Student: What surface of the target does this binder cover?

Tutor: A patch of helices and loops, rich in lysine and arginine, on an RNA-binding S4 domain-containing protein from Actinomycetaceae. Every structure and outcome here is predicted, and none is measured.

Student: The target sequence is: MDLPEIEVSLPIKLGQFVKLASLAESGAQARELIQDGCIKVNGEEETRRGYQLSAGDVVELDVPGTRLAVRVAAL

The starting antibody Fv is: VH: QVQLQESGGDLVKPGGSLRLSCAASGFDLEKQDMNWVRQAPGKGLEWLSSIEAHVGDTNYADSVKGRFTISRDNAKNSLYLQMNSLRAEDTAVYYCARDNPGSDSIFVLEYWGQGTLVTVSS VL: QSALTQPPSASGSPGQSVTISCTGTSSDIGGDNYVSWYQQHPGKAPKLMIYEVSKRPSGVPDRFSGSKSGNTASLTVSGLQAEDEADYFCSSEADSDALVFGGGTKLTVL

A model of the two together, with the target as the first chain:
């Protein structure tokens, strides 16, 4: 397993995590990526910015030309 | 036992400045989206500003952008609103409000303080 | 800059139902944005009554219900009781990462 882990204080919402992990640069971009189905949690599209993540969750950005994945780790 | 307590409301002259505080207890302020909302006497609610959990990105209503600054001190578990260049129309009760942590959406203001009155008058 | 439009007043007798409308635009209510409703008694802070269009927080009775269609959200209060007399505000996220409120509706129980 070579996924990078991002250590965060829990609870954290998907929109907050995507920004903190640098999958998005802003709240507006995070909202757009999530609502457009470009973000997956554990392999499934998640379109709710308020979705609460758990330790061990895998968050993926999947857009044309770019596919990134990170794992949520608890501090 | 989530509690929010605003303070710092006062009488100020036009052009003056004031800093409002919101002390939070029962939760870690850093982990929640926080908001300021105001209500002029006899009027409706107006959202002013938010600060996002964790990263701390800020947003402002056009009516206050450039004059008001939201901030937080995570060590003191406190939220602030620095208000500059105050005008008569800024007279209102100011509330801090927390987004609902159990919601899968944002801008769901479940917890509110009791408000602090700011009066801007000559 | 969208403003949400609510009737300034509404009324009903005990036991009746009242519906309060909240009309916006495609940039807020009409988009993929959620609507919330707040109740405010005089001298008190607002209380969340409805979120995500139609969900009730714990402790809010089921006679409060919400819906939306197109650019209009609705709050229905059924089985009106004296304590329902209050101001009611709708809110919506706007596409600009802002929260917007309606102007408020004063509900009177006759």
């Amino acid at each position: 397993m070579d996924l990078p882990e991002i250590e965060v204080s829990l609870p954290i919402k998907l929109g907050q995590f995507v920004k903190l992990a640098s999958l998005a640069e802003s709240g507006a971009q995070a909202r757009e990526l999530i609502q457009d189905g470009c973000i997956k949690v554990n392999g499934e599209e998640e379109t709710r910015r308020g979705y609460q993540l758990s330790a061990g969750d895998v968050v993926e950005l999947d857009v044309p030309g770019t596919r990134l994945a990170v794992r949520v780790a608890a501090l | 036992q989530v509690q929010l307590q605003e303070s710092g409301g006062d009488l100020v002259k036009p052009g003056g400045s004031l800093r409002l505080s919101c002390a939070a207890s029962g939760f870690d302020l850093e982990k929640q989206d926080m908001n300021w909302v105001r209500q002029a006497p006899g009027k409706g609610l107006e959202w002013l500003s938010s600060i996002e959990a964790h990263v701390g990105d800020t947003n402002y209503a056009d009516s206050v952008k450039g004059r008001f600054t939201i901030s937080r001190d995570n060590a003191k578990n406190s939220l602030y609103l620095q208000m500059n260049s105050l005008r008569a129309e800024d007279t209102a009760v100011y509330y801090c409000a927390r987004d609902n942590p159990g919601s899968d959406s944002i801008f769901v203001l479940e917890y509110w303080g009791q408000g602090t009155l700011v009066t801007v008058s000559s | 800059q969208s403003a949400l439009t609510q009737p300034p007043s509404a009324s009903g007798s005990p036991g009746q139902s009242v519906t309060i409308s909240c009309t916006g635009t495609s940039s807020d209510i009409g988009g993929d944005n959620y609507v919330s409703w707040y109740q405010q008694h005089p001298g008190k802070a607002p209380k969340l009554m409805i979120y995500e269009v139609s969900k009730r927080p714990s402790g809010v009775p089921d006679r409060f219900s919400g819906s939306k269609s197109g650019n209009t959200a609705s709050l229905t209060v059924s089985g009106l009781q004296a304590e329902d007399e209050a101001d009611y505000f709708c809110s919506s996220e706007a596409d600009s990462d802002a929260l917007v409120f309606g102007g408020g509706t004063k509900l009177t129980v006759l």

How are residues named?

Tutor: H: and L: mark the binder's heavy and light chains, each numbered sequentially. Unprefixed residues belong to the target. Each mutant is built on, and compared with, the best design so far, called the reference.

Student: Tell me plainly whether H:K31->Y/H:G102->H helps or harms predicted binding.

Tutor: It helps, and becomes the reference. In CDR-H1, H:K31 packed against L10 and hydrogen-bonded to its backbone; tyrosine rests on S9 instead. In CDR-H3, position 102 goes from grazing Q52 to a backbone hydrogen bond with it. Either could explain the gain, which comes despite losing the salt bridge from H:D99 to K13.

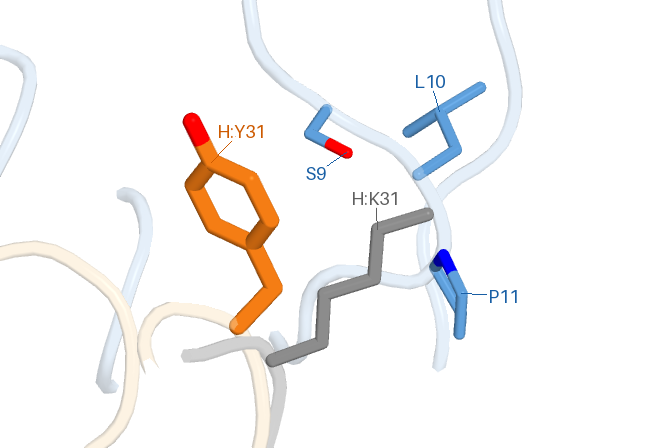
H:K31->Y beside S9, L10 and P11, with the old side chain gray, the new one orange and target residues blue. In every panel, a dashed line is a polar contact in that particular model; the description keeps to bonds found in a majority of the models.

Student: What happens to predicted affinity with H:V55->T/H:D104->G?

Tutor: It rises, so both are kept. Threonine in CDR-H2 covers K19 and L20 as valine did. Glycine gives up H:D104's salt bridge to R48 and hydrogen bond to Q52, but H:D33 gains a salt bridge to K13 and H:I106 settles against R49. Perhaps a more flexible loop seats its neighbors better.

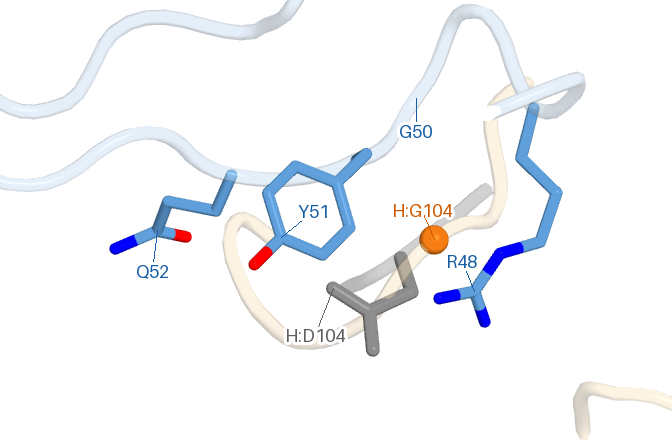
H:D104->G near R48, G50, Y51 and Q52.

Student: Does H:N100->D/H:P101->W/H:S105->G retain, exceed or fall short of the reference's modelled binding?

Tutor: It roughly retains it, and the reference stays. Tryptophan spreads over P11, I12, K13 and Q52, where proline only brushed Q52. Position 100 gains a backbone hydrogen bond to K13 while position 105 loses one. The added packing brings no net benefit in this combination.

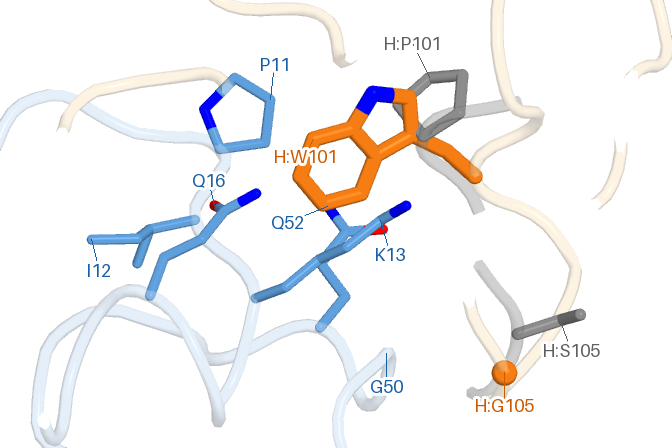
H:P101->W and H:S105->G near P11, I12, K13, G50 and Q52.

Student: Is predicted binding enhanced by H:E52->D/H:N100->D?

Tutor: No, it is diminished. The shorter acid at 52, in CDR-H2, hydrogen-bonds to Q16 but no longer pairs with K19. H:D100 again bonds to K13 through its backbone, while H:D33 loses its K13 salt bridge. The lost charge pairs may matter, but neither substitution is tested alone.

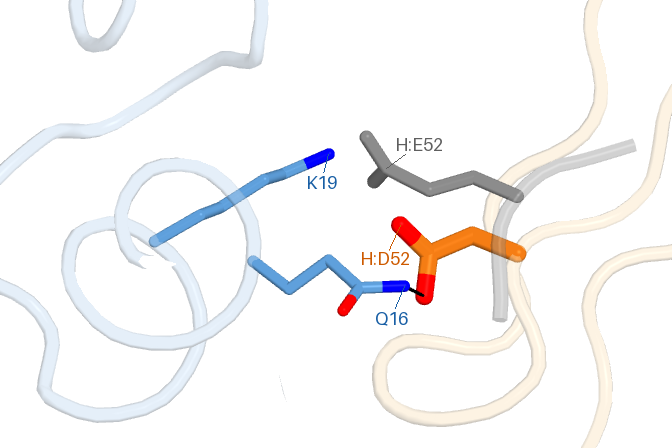
H:E52->D beside Q16 and K19.

Student: Does H:D33->R/H:E52->Y help or harm in the model?

Tutor: It harms greatly, and no reliable complex emerges. H:D33 engaged K13 and Q16, and H:E52 engaged Q16 and K19. Replacing both acids with bulky residues, one positive, plausibly crowds Q16 and repels the lysines.

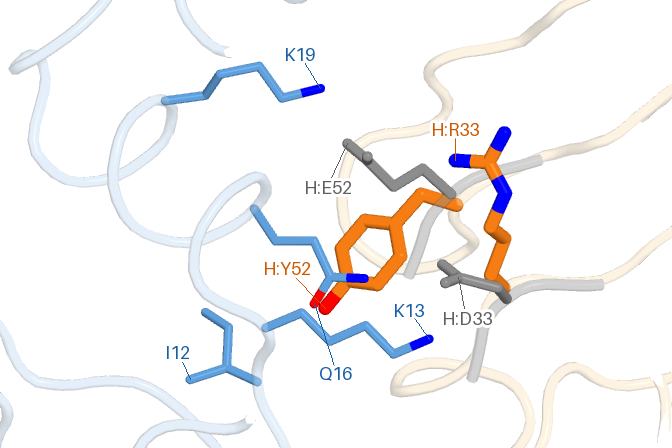
H:D33->R and H:E52->Y, overlaid on the reference pose, near K13, Q16 and K19.

Student: And predicted affinity with H:D33->E/H:H54->M?

Tutor: It falls steeply, again without a trustworthy pose. Glutamate keeps the charge but is longer. H:H54 hydrogen-bonded to the backbone of S9 and P11 while packing against I12 and L20, and methionine cannot offer its ring's polar groups. Precise fit may matter at either position.

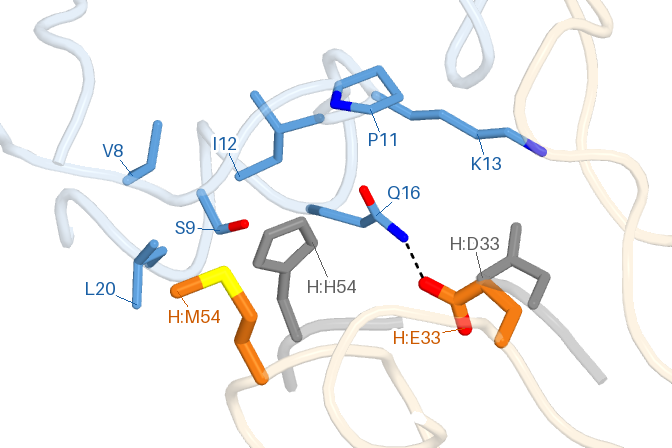
H:D33->E and H:H54->M near S9, P11, I12, K13, Q16 and L20.

Student: How does H:T55->W/H:D57->R/H:S103->H compare with the reference?

Tutor: Its predicted binding falls far short, and its placement is uncertain. Arginine puts a positive charge where H:D57 paired with K19, and tryptophan may be too large for threonine's place against K19 and L20. H:S103 only skimmed G50, so its part is unclear.

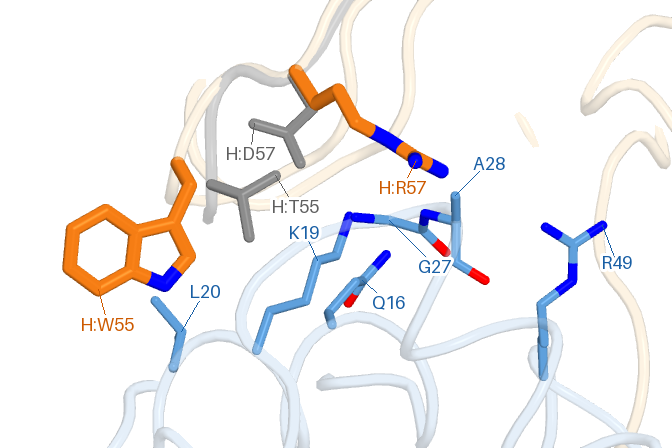
H:T55->W and H:D57->R, overlaid on the reference pose, near Q16, K19 and L20.

Student: Is binding enhanced by H:G104->N/H:I106->V/L:Y34->G?

Tutor: Yes, in the prediction, and all three carry forward. Where glycine made little contact, asparagine packs against Y51 and hydrogen-bonds to the Q52 backbone. Valine keeps isoleucine's contact with R49, while L:G34 gives up tyrosine's contact with R48. H:S103 gains a backbone bond to K13, though H:D33 loses its salt bridge there. A small amide seems to suit this loop, but the credit is shared.

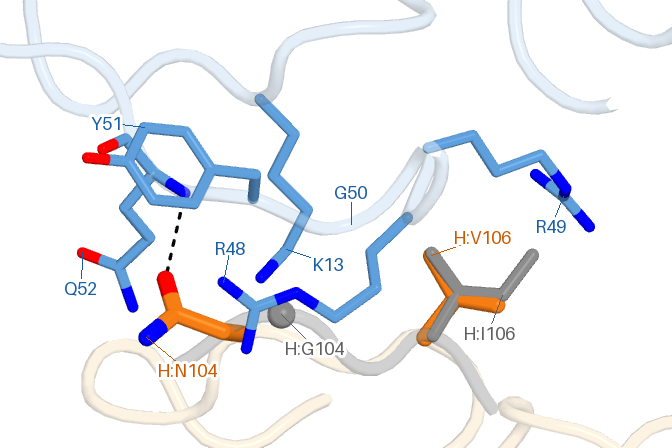
H:G104->N and H:I106->V near R48, R49, G50, Y51 and Q52.

Student: Plainly, does H:Y31->E/H:D33->N help or harm?

Tutor: It does large harm to predicted binding. Glutamate swaps packing on S9 for a hydrogen bond, and asparagine still bonds to Q16. However, H:E52 leaves Q16 and K19 for R49. Removing the charge at 33 may unsettle this polar cluster.

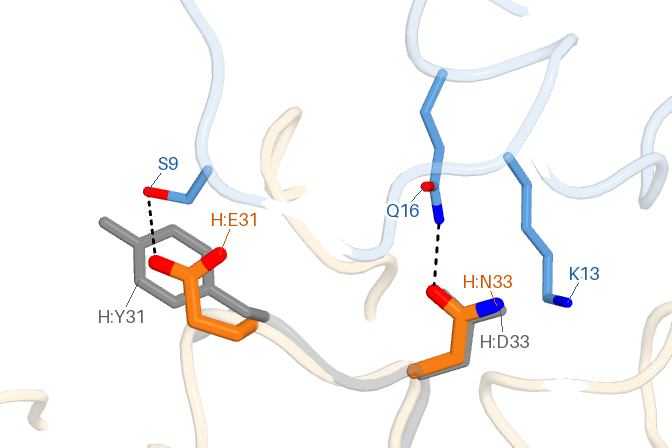
H:Y31->E and H:D33->N near S9, K13 and Q16.

Student: What happens to affinity with H:D33->N/L:S96->L?

Tutor: It is predicted to drop sharply, with no dependable pose. L:S96, in CDR-L3, had only a glancing contact with R31. Leucine could interfere there, but asparagine at 33 is common to this mutant and the previous one, making it the likelier cause.

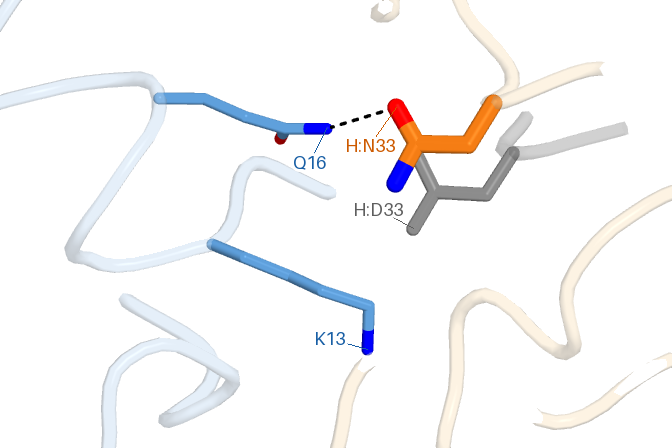
H:D33->N beside K13 and Q16.

Student: Does H:D33->H/H:V106->I/H:F107->M match the reference?

Tutor: Its computed binding falls far short. Histidine loses the hydrogen bond to Q16, and H:H54 loses its bond to the P11 backbone. Methionine drops phenylalanine's faint contact with R49. Isoleucine still packs on R49, as in earlier references, so suspicion falls more on 33.

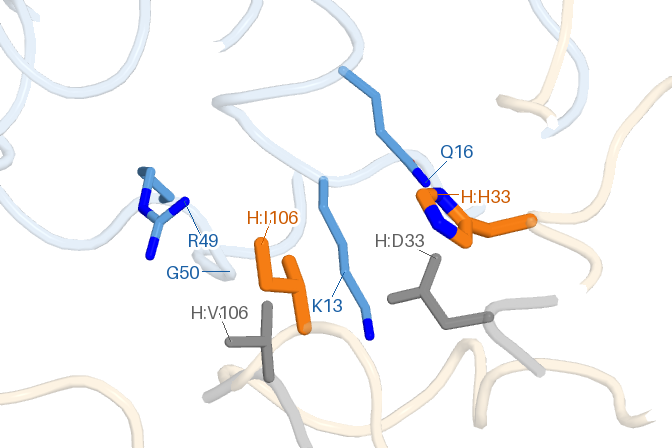
H:D33->H and H:V106->I near K13, Q16, R49 and G50.

Student: Is predicted binding enhanced by H:N104->R/H:V106->E?

Tutor: No, it is greatly diminished. Arginine loses asparagine's hold on Y51 and Q52 and sits near the like-charged R48. Glutamate replaces packing on R49 with salt bridges to K13 and R49, but H:S103 and H:S105 lose their backbone bonds to K13. New charge pairs apparently cannot make up for a disturbed loop.

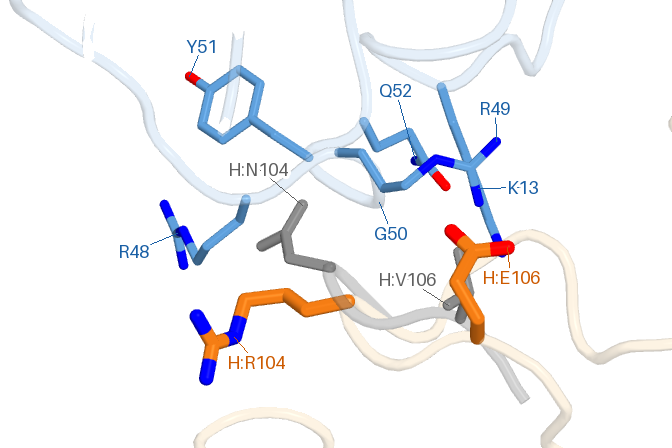
H:N104->R and H:V106->E near K13, R48, R49, Y51 and Q52.

Student: Does H:D99->E/H:N104->R/H:V106->S help or harm?

Tutor: It harms modelled binding severely. H:E99 reaches K13, which aspartate did not steadily touch, arginine packs and hydrogen-bonds with Y51, and serine bonds to the G50 backbone. Yet the Q52 bond and valine's packing on R49 are gone, and H:E52 abandons K19. Both mutants with arginine at 104 also make 106 polar, so I cannot separate those effects.

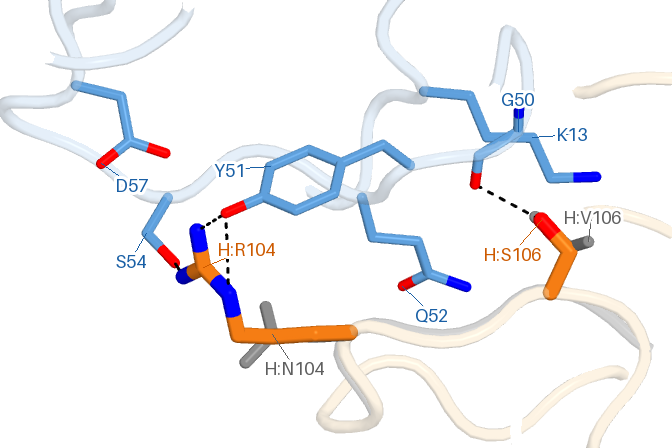
H:N104->R and H:V106->S near K13, G50, Y51 and Q52, with the reference overlaid on the mutant's pose.

Student: What happens to predicted affinity with H:E52->D/L:D28->N/L:D32->Y?

Tutor: It rises, giving a new reference. In CDR-L1, tyrosine lies against R31 and Q35, where aspartate merely grazed T47. Position 28 has no steady contact either way. H:D52 again trades the K19 salt bridge for a hydrogen bond to Q16, and H:H54 now bonds to Q16 too. Since H:E52->D also appeared in a weaker mutant, its value may depend on context, or the tyrosine may supply the gain.

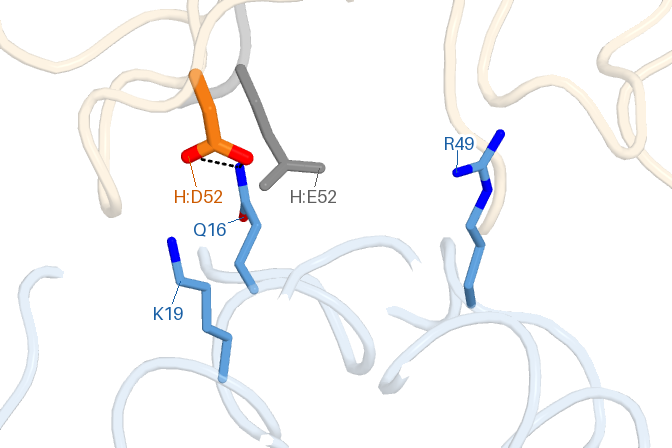
H:E52->D near Q16, K19 and R49.

Student: Where does H:D33->Q/H:D52->P stand against the reference?

Tutor: Far short in predicted binding, with no credible pose. Both aspartates hydrogen-bonded to Q16. Glutamine is longer and neutral, while proline lacks a polar side chain and may distort CDR-H2.

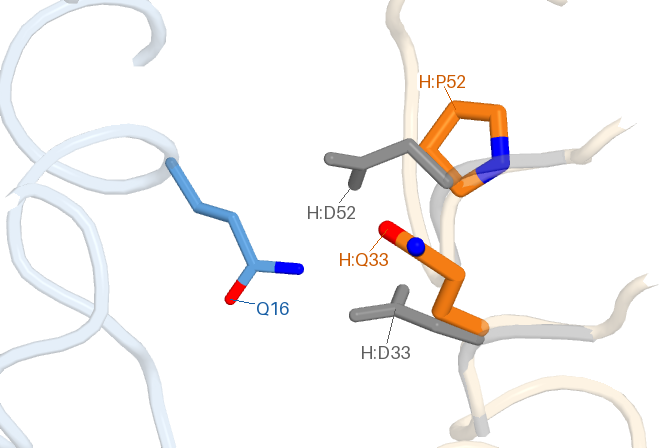
H:D33->Q and H:D52->P, overlaid on the reference pose, beside Q16.

Student: Is binding enhanced by H:T58->I/L:D97->M?

Tutor: Yes, the model favors it, and both are kept. L:D97, in CDR-L3, formed salt bridges with R31 and R49. Methionine instead packs against those arginines and G27 and A28, while L:Y32 gains a hydrogen bond to R31. Arginine's hydrocarbon stem can accommodate a nonpolar neighbor. Position 58 has no steady target contact, so methionine is the likelier contributor.

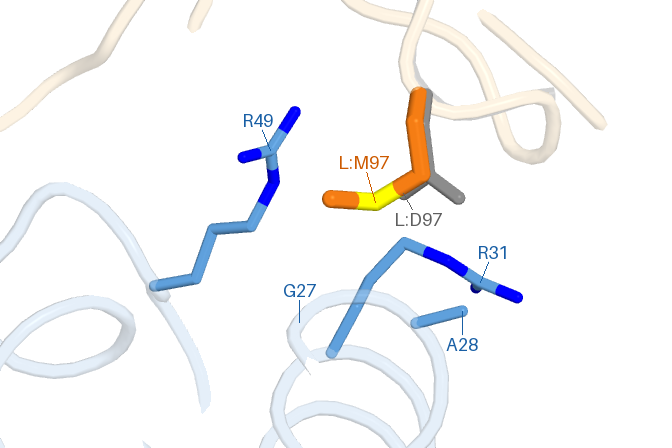
L:D97->M against G27, A28, R31 and R49.

Student: Which design is best overall?

Tutor: That last mutant, predicted to bind far better than the start, with a confidently modelled interface. It carries H:K31->Y/H:E52->D/H:V55->T/H:T58->I/H:G102->H/H:D104->N/H:I106->V and L:D28->N/L:D32->Y/L:Y34->G/L:D97->M.

Its sequence is: VH: QVQLQESGGDLVKPGGSLRLSCAASGFDLEYQDMNWVRQAPGKGLEWLSSIDAHTGDINYADSVKGRFTISRDNAKNSLYLQMNSLRAEDTAVYYCARDNPHSNSVFVLEYWGQGTLVTVSS VL: QSALTQPPSASGSPGQSVTISCTGTSSNIGGYNGVSWYQQHPGKAPKLMIYEVSKRPSGVPDRFSGSKSGNTASLTVSGLQAEDEADYFCSSEADSMALVFGGGTKLTVL

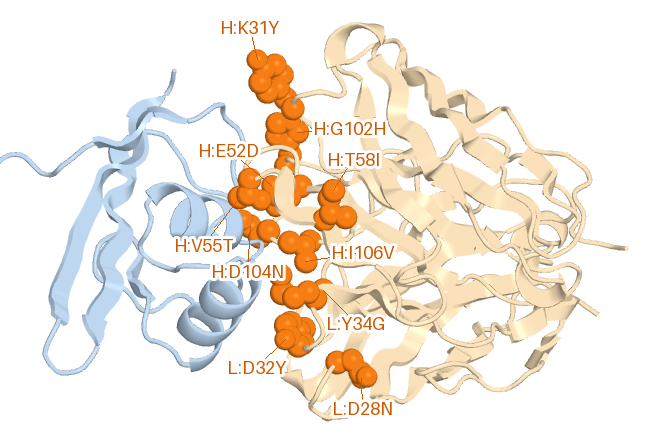
The final complex, with the target pale blue, the binder pale orange and side chains changed from the start as orange spheres.

Student: So what does this target want from a binder?

Tutor: The predictions favor short acids at H:D33 and H:D52 around Q16, and at H:D57 opposite K19. H:H54 supplies a polar ring for Q16 and the backbone of S9 and P11, while compact H:T55 covers K19 and L20. CDR-H3 should offer backbone hydrogen bonds to K13, a small neutral residue such as H:N104 beside Y51 and Q52, and a branched hydrophobe such as H:V106 against R49. On the light chain, aromatic L:Y32 and flexible, nonpolar L:M97 pack around R31, while L:E93 and L:D95 pair with R49 and R31, respectively.

Above all, the predictions argue against replacing H:D33: every mutant that does so fares far worse, though each carries other substitutions too. They also disfavor combinations that place arginine near K13, K19 or R48, add bulk at H:T55, or make H:V106 polar. Even on this basic surface, they do not reward giving up a good fit for extra salt bridges.